# An antibody Fv against a Pseudomonas sugar-binding protein

An arginine projects from a strand of the target, a sugar-binding protein from Pseudomonas, into a group of aromatic and acidic side chains on the starting antibody Fv. The rest of the site lies mostly on strands and mixes hydrophobic and charged residues.

Target sequence: MQGRLSESINARGEQTHFRYDARGYLIESERPDGRIDRYEVDAAGQLMRYIDPAQKKLQFRYNRSGRVVERLDASG

Starting design: VH: EVQLVESGGGLVQPGGSLRLSCAASGFDFLFIFMHWVRQAPGKGLEWVAYILAVQSITSYADSVKGRFTISADTSKNTAYLQMNSLRAEDTAVYYCARDDQDEGFGLGYWGQGTLVTVSS VL: DIQMTQSPSSLSASVGDRVTITCRASQSIGNYLAWYQQKPGKAPKLLIYSASSLHSGVPSRFSGSRSGTDFTLTISSLQPEDFATYYCQQTSGIGSGETFGQGTKVEIK

In silico complex, binder last:
């Protein structure tokens, strides 16, 4: 899976670790403090839903060109 | 304390290029939407672009699409706006701003702005 | 694309007056509407998010409301420090951007 990062390093040198599904799409990140973010992607790997460690959800909608055309927060 | 500091503005000729930087402190923006918003002298606010760095999700105003590229370097907690093929109508103060999903994506934090002047 | 149409473009009012500014979205944006105040030479400040929610530190004389695609910012009793330009913005990204209205300049008589 070309181009997959196993981690990101912030300006303080702290690591966030990334986990991918069998298709190679990001599905989870583990923050430096151990808290977990989750990612739900469509068949093309476009992010449909992001779930933060507090279980708050962001949703994204895309047009046929793959461009984001709407963002929805936890309150819908 | 959250701070956003823009830099890289200046005078550039039409057709030229310029890169703006937005150095963020007091938060880690890997999971945060960062925006550029511009304001031509004496005019209103015009949204330019946003990025969500963790997924490289970007969006651009039609007026800059194909000429401007927003990017991020999370290790430096810095967002960038690469501006190519600059035109007189791109003359503006450029602000970076952070939105907050807990606040309906309102832009709660703004930098001081950096002036870009496109003039021959 | 979504057009955000503000009215009026300017107004004059006295200290103590009730001031109302409107913003119309060209299509439904739900509650994804923010209001900003900008003073000369300064960056904008967020006043209202999600159509009606007051941002932290904003005086309670500011309020926002929605009726369909029509949005209203109200200043219940205008103060000298409220001389500024006010902008609305749709914040959900519907269409091809997060469009601002053209602004409303509030001048003190």
């Amino acid at each position: 899976m070309q181009g997959r990062l196993s981690e990101s390093i912030n300006a303080r040198g702290e690591q966030t670790h990334f986990r991918y599904d069998a298709r190679g799409y990001l599905i989870e990140s583990e923050r430096p403090d151990g808290r977990i973010d989750r990612y739900e992607v469509d068949a093309a790997g476009q992010l449909m839903r992001y779930i933060d460690p507090a279980q708050k959800k962001l949703q994204f909608r895309y047009n046929r060109s793959g461009r984001v055309v709407e963002r929805l927060d936890a309150s819908g | 304390e959250v701070q956003l500091v823009e830099s890289g503005g200046g005078l550039v000729q039409p057709g030229g290029s310029l890169r703006l930087s937005c150095a963020a402190s007091g938060f880690d923006f890997l999971f945060i939407f960062m925006h550029w918003v511009r304001q031509a002298p004496g005019k209103g606010l015009e949204w330019v672009a946003y990025i969500l760095a963790v997924q490289s999700i970007t969006s651009y105003a039609d007026s800059v699409k194909g000429r401007f590229t927003i990017s991020a370097d999370t290790s430096k907690n810095t967002a960038y706006l690469q501006m190519n093929s600059l035109r007189a109508e791109d003359t503006a103060v450029y602000y970076c701003a952070r939105d907050d999903q807990d606040e309906g994506f309102g832009l709660g934090y703004w930098g001081q702005g950096t002036l870009v002047t496109v003039s021959s | 694309d979504i057009q955000m149409t503000q009215s009026p473009s300017s107004l004059s009012a006295s200290v103590g007056d009730r001031v109302t500014i409107t913003c119309r979205a060209s299509q439904s944006i739900g509650n994804y509407l923010a209001w900003y105040q900008q003073k000369p030479g300064k960056a904008p400040k967020l006043l209202i998010y999600s159509a009606s929610s007051l941002h932290s530190g904003v005086p309670s004389r500011f309020s926002g409301s929605r009726s369909g695609t029509d949005f209203t910012l109200t200043i219940s009793s205008l103060q000298p420090e409220d001389f500024a330009t006010y902008y609305c913005q749709q914040t959900s990204g519907i269409g091809s951007g997060e469009t601002f209205g053209q602004g409303t300049k509030v001048e003190i008589k």

All structures described here, and all gains, losses and neutral effects, are computed estimates and not measurements. Binder residues carry the prefix HC (heavy chain) or LC (light chain), and residues without a prefix belong to the target. Numbering is sequential along each chain. Each candidate is built from the reference, the best design so far, and compared with it.

## CDR-H1 and CDR-H2

Checked in silico, HC L30->F, HC V54->T and HC I57->F together look like a major downgrade. In the reference, HC L30 rests on T16, HC V54 on F18 and Y39, and HC I57 on L47. The candidate has no reliable placement on the target. The larger rings may crowd the surface, or threonine may be too polar for its aromatic neighbours, but the effects cannot be separated.

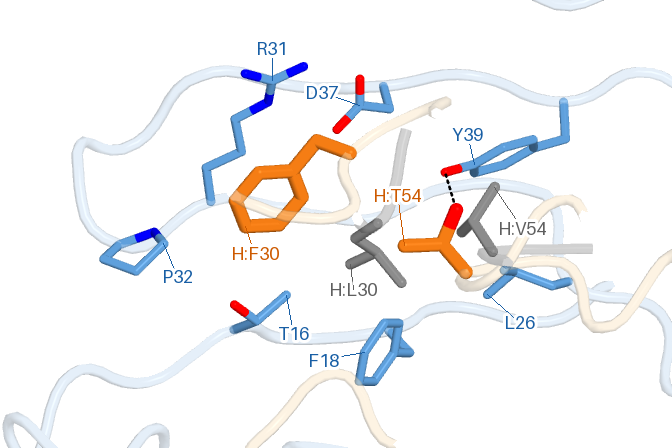
HC L30->F and HC V54->T near T16, F18 and Y39, with old side chains in gray, new ones in orange and target residues in blue. The close-ups each come from a single predicted structure, whose polar contacts are dashed; some don't hold up in repeat predictions, and the text doesn't count them.

## Aromatic residues around target R71

In this model, HC F105->N appears to leave the binder far worse at binding the target. The CDR-H3 phenylalanine lies against L58, R71, L72 and D73, whereas the asparagine candidate yields no dependable complex. A small polar amide probably cannot replace a ring that covers both leucines and the arginine.

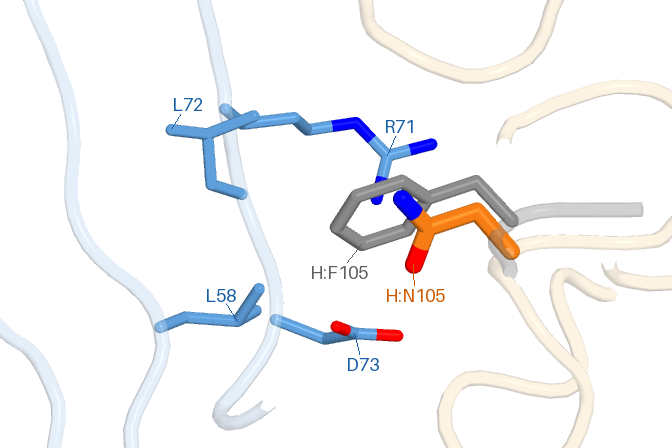
HC F105->N beside target L58, R71, L72 and D73.

LC Y32->M, when placed in the reference, shifts predicted binding sharply for the worse. The CDR-L1 tyrosine contacts L72, D73 and G76 and hydrogen-bonds to the backbone and side chain of D73. Methionine only grazes R71. LC S96 picks up V69, but HC Y50 loses R71 and HC F105 loses L72, suggesting that the tyrosine also helps seat its neighbours.

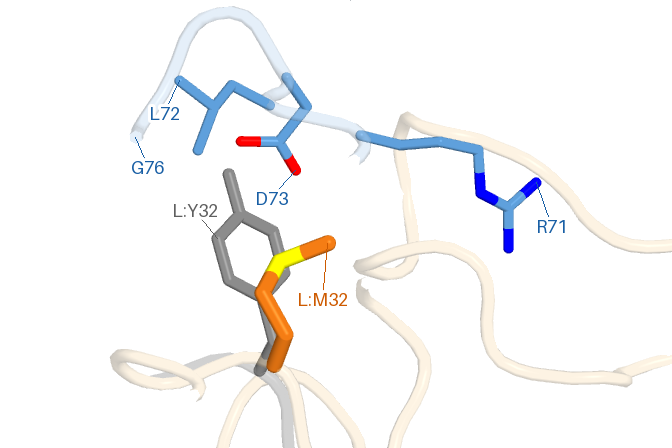
LC Y32->M beside target R71, L72, D73 and G76.

With HC F33->Y in place, the target is predicted to be engaged far less well than by the reference. This CDR-H1 phenylalanine sits against F60 and R71, and with tyrosine no convincing binding mode emerges. The swap adds only a hydroxyl, which may lack either room or a hydrogen-bond partner.

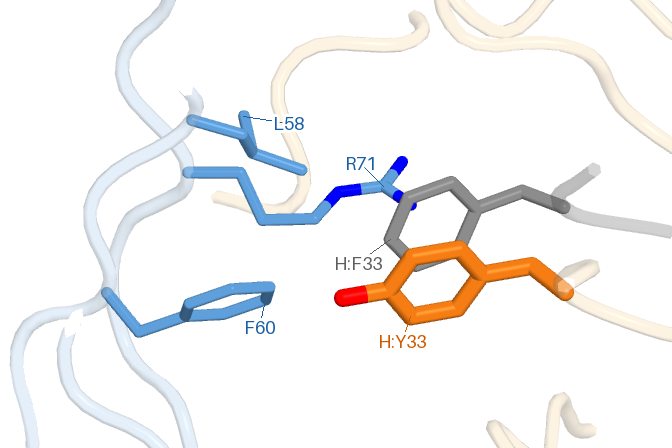
HC F33->Y with target L58, F60 and R71.

## The surface around target Y39 and L47

Tested computationally, HC Q55->Y looks like an upgrade. The CDR-H2 glutamine contacts Y39 and L47. Tyrosine keeps both, extends to L26 and V41, and hydrogen-bonds to the L26 backbone. The likely advantage is a ring that covers more hydrophobic surface while its polar tip finds a partner. This candidate becomes the reference.

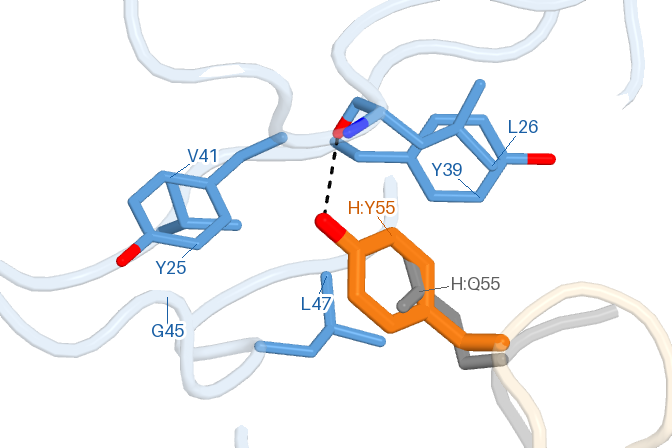
HC Q55->Y among target L26, Y39, V41 and L47.

## CDR-H3 and CDR-L3

In the model, HC D99->A, LC T91->I and LC I94->V appear to leave the binder much worse at binding. In the reference, HC D99 forms a salt bridge with R71, the LC T91 backbone hydrogen-bonds to the same arginine, and LC I94 leans on E70. The candidate cannot be placed with confidence. Removing the negative charge is a plausible cause, although the CDR-L3 swaps may contribute.

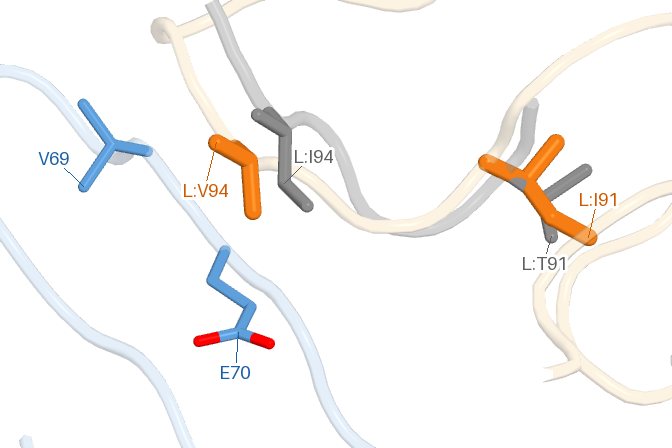
LC I94->V and LC T91->I, laid onto the reference pose, with target V69 and E70.

LC I94->Y, when introduced into the reference, leaves predicted binding about where it was. The isoleucine's packing against E70 gives way to a glancing contact between tyrosine and V69. That packing therefore seems dispensable, and the position tolerates a larger residue. The reference is unchanged.

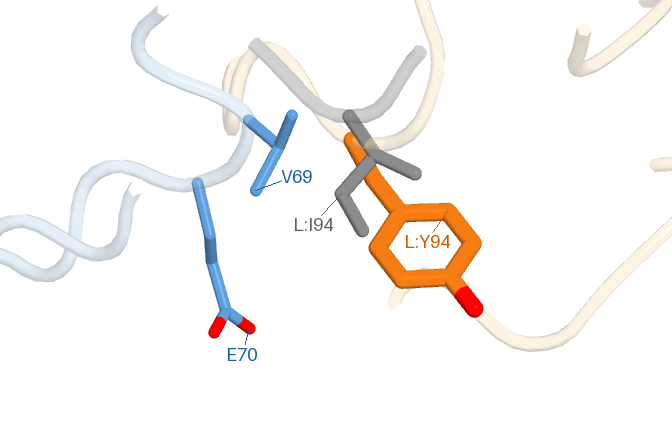
LC I94->Y next to target V69 and E70.

With HC Y55->S, HC D102->L and HC E103->F in place, the modelled target is engaged about as well as by the reference, but in a different pose. HC S55 gives up the tyrosine's hold on L26, V41 and L47, contacts Y39 and target Y50, and hydrogen-bonds to Y39 and, through its backbone, to R31. HC L102 exchanges the aspartate's salt bridge with K56 for contact with G24 and Y25.

Where HC E103 only brushes D73, HC F103 lies against R4, S6 and Y20 and pairs its backbone with that of G24. The more hydrophobic CDR-H3 may favor another patch, so the tie says little about these swaps in the original pose. None is carried forward.

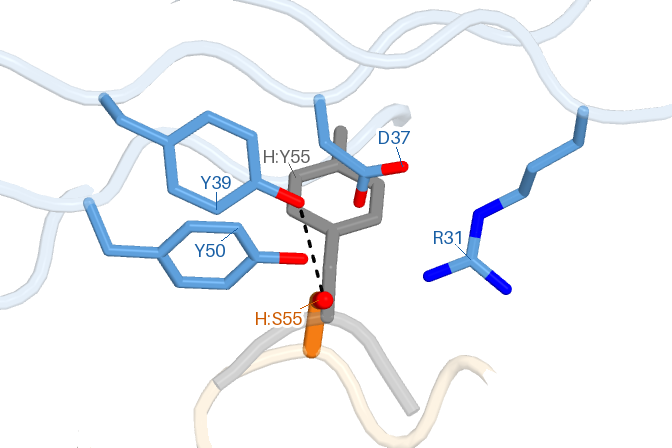
HC Y55->S, with the old binder laid onto the new pose, near target R31, D37, Y39 and Y50.

Evaluated in silico, HC D99->M looks like a severe downgrade. Methionine still touches R71 but cannot form the aspartate's salt bridge. HC Y50 also loses R71, LC Y32 loses L72, and the HC G104 backbone no longer hydrogen-bonds to D73. This isolated swap suggests that the position needs charge pairing, which packing alone does not replace.

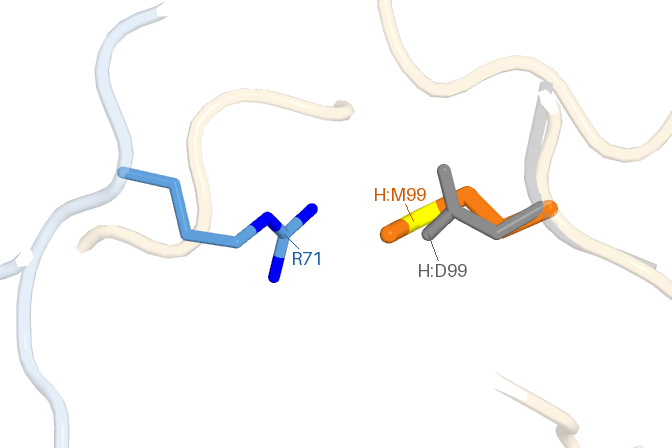
HC D99->M facing target R71.

In this model, HC F105->N, now tried on the reference carrying HC Y55, again appears to leave the binder far worse at binding. The ring's contacts with L58, R71, L72 and D73 give way to an uncertain pose. The gain in CDR-H2 evidently does not offset this loss.

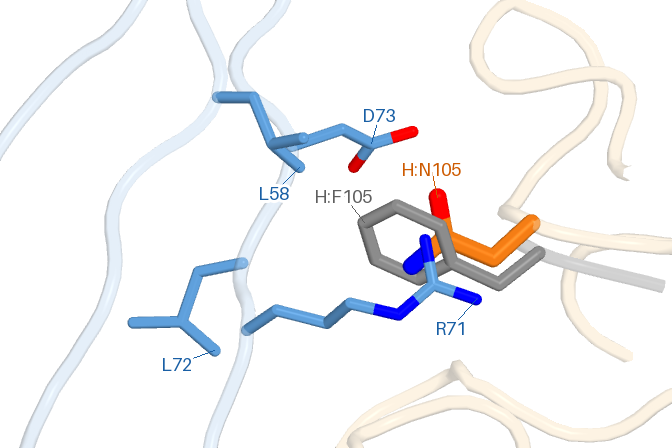
HC F105->N with target L58, R71, L72 and D73.

## The strands bearing target F60 and D73

HC L52->W, HC G104->L and LC I94->Y, when placed in the reference, shift predicted binding favorably. HC L52 has no consistent target contact, whereas tryptophan reaches from CDR-H2 to target L47, Y50 and F60. HC L104 packs against D73 in place of the glycine's backbone hydrogen bond, and LC Y94 retains contact with E70.

Elsewhere, HC D28 gains a hydrogen bond to N10, HC F33 gains L58, and HC I57 moves from L47 to F60. HC Y55 loses V41, and LC Y32 loses its bond to the D73 side chain. The large indole may fill a hydrophobic gap, but only LC I94->Y has been tested alone, with little effect, so the gain belongs to the combination. All three swaps enter the reference.

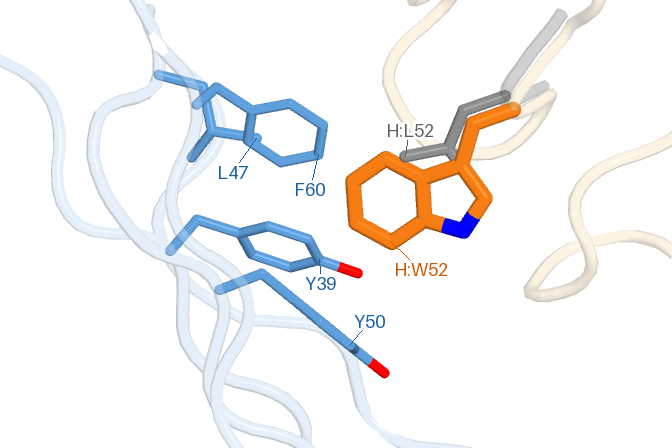
HC L52->W among target Y39, L47, Y50 and F60.

With HC V54->W, HC F105->Y and LC Y32->N in place, the target is expected to be engaged much less well than by the reference. Before the swaps, HC V54 touches Y39, HC F105 covers L58, R71 and L72, and LC Y32 contacts L72 and bonds to the D73 backbone. Afterwards no trustworthy complex is found. Two of these positions have already proved sensitive, and tryptophan may be too bulky at the third, but no single cause is isolated.

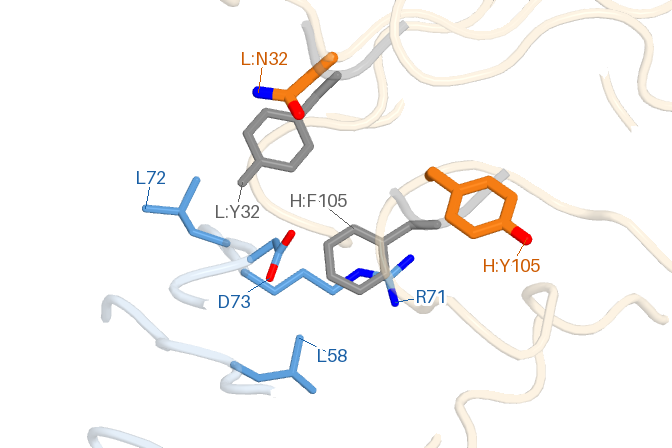
HC F105->Y and LC Y32->N, laid onto the reference pose, near target L58, R71, L72 and D73.

## Target K56, R31 and D37

Checked by computation, HC D102->E looks like an even trade. The CDR-H3 aspartate forms a salt bridge with K56, while the longer glutamate makes only marginal contact with it. This ion pair seems to matter much less than the one at R71. The reference keeps aspartate.

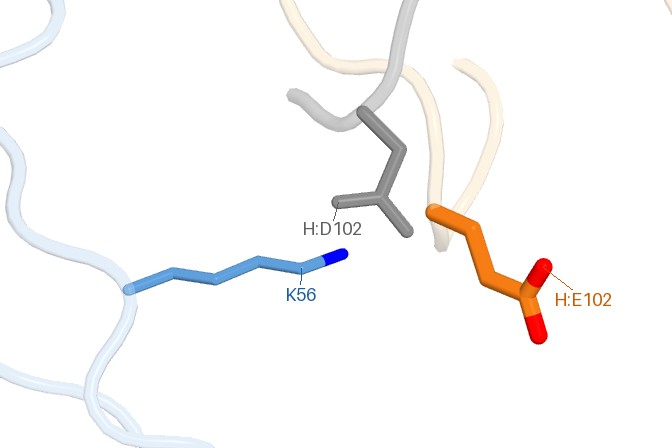
HC D102->E next to target K56.

In the model, HC F31->S appears to leave the binder far poorer at binding the target. The CDR-H1 phenylalanine lies across R31 and D37, and the serine candidate has no well-defined pose. Charged side chains can offer a packing surface to a flat ring, and serine is probably too small to use it.

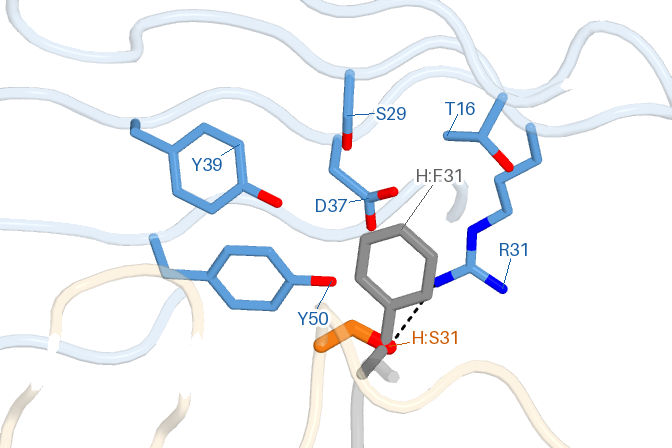
HC F31->S near target S29, R31, D37 and Y39.

## CDR-H2 and the CDR-L3 backbone

HC Y55->N, HC S59->Y and LC G95->N, when added to the reference, shift predicted binding steeply downward. In the reference, HC Y55 contacts L26, Y39 and L47 and bonds to the L26 backbone, HC S59 skims V68, and LC G95 pairs its backbone with that of V69. The candidate's placement is too uncertain to interpret. Lost aromatic packing, added bulk and reduced backbone freedom are all possible causes.

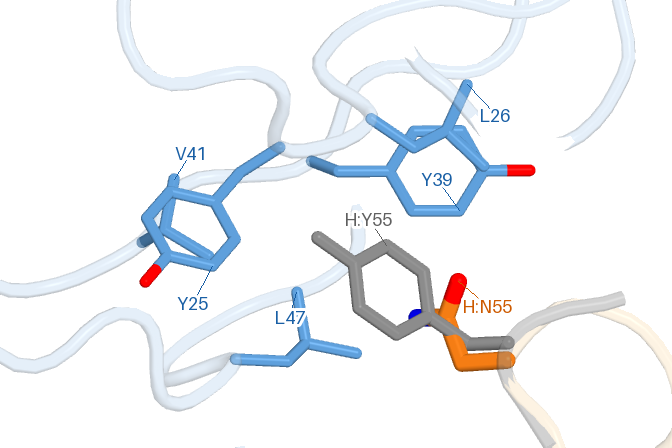
HC Y55->N, laid onto the reference pose, near target L26, Y39, V41 and L47.

With LC S92->G in place, the target is predicted to be engaged better than by the reference. The serine makes a backbone-to-backbone hydrogen bond with R71, and glycine scarcely reaches that residue, so the local contacts do not explain the gain. Farther away, HC D62 gains a salt bridge with R67, HC Q101 meets D73, and HC I57 regains L47 while losing V68. A more flexible CDR-L3 may let the interface settle differently. The swap is kept.

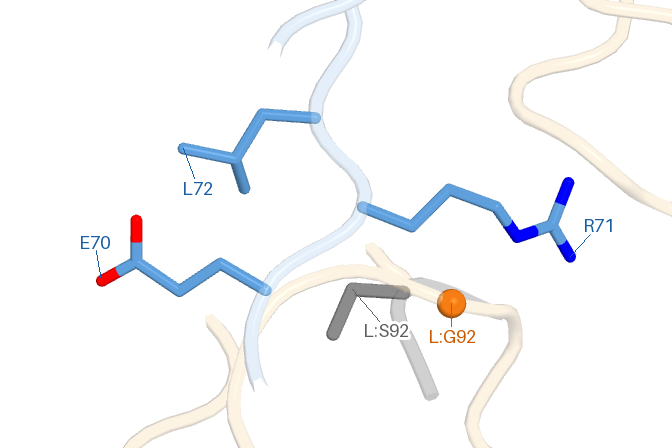
LC S92->G beside target E70, R71 and L72.

## The whole interface

The best design carries HC L52->W, HC Q55->Y, HC G104->L, LC S92->G and LC I94->Y. It is predicted to bind far better than the starting design, and its interface is modelled with confidence.

Final design: VH: EVQLVESGGGLVQPGGSLRLSCAASGFDFLFIFMHWVRQAPGKGLEWVAYIWAVYSITSYADSVKGRFTISADTSKNTAYLQMNSLRAEDTAVYYCARDDQDELFGLGYWGQGTLVTVSS VL: DIQMTQSPSSLSASVGDRVTITCRASQSIGNYLAWYQQKPGKAPKLLIYSASSLHSGVPSRFSGSRSGTDFTLTISSLQPEDFATYYCQQTGGYGSGETFGQGTKVEIK

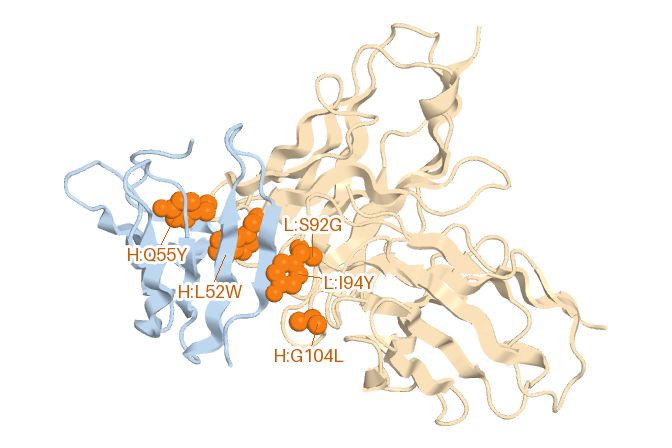
The final complex, with the target in pale blue, the binder in pale orange and the side chains that differ from the start as orange spheres.

The predictions favor a binder that surrounds R71 with negative charge and aromatic rings. HC D99 supplies a salt bridge, joined in the final model by LC E98, while HC F33 and HC F105 pack against the arginine and LC Y32 holds the adjacent L72 and D73. The backbones of LC G93 and LC G95 hydrogen-bond to the same target strand.

Across the rest of the sheet, the predictions favor large aromatic side chains: HC F31 over R31 and D37, and HC Y55 over L26, Y39 and L47, where it also finds a backbone hydrogen bond. HC W52 covers the hydrophobic patch around F60, although its support, like that for HC L104, comes from a combined swap. Glycine is preferred to serine at LC position 92, while HC position 102 accepts either acid and LC position 94 accepts isoleucine or tyrosine.

The changes to avoid, on these predictions, are neutralizing HC D99, replacing HC F31 or HC F105 with a small polar residue, exchanging LC Y32 for methionine, and adding even a hydroxyl to HC F33.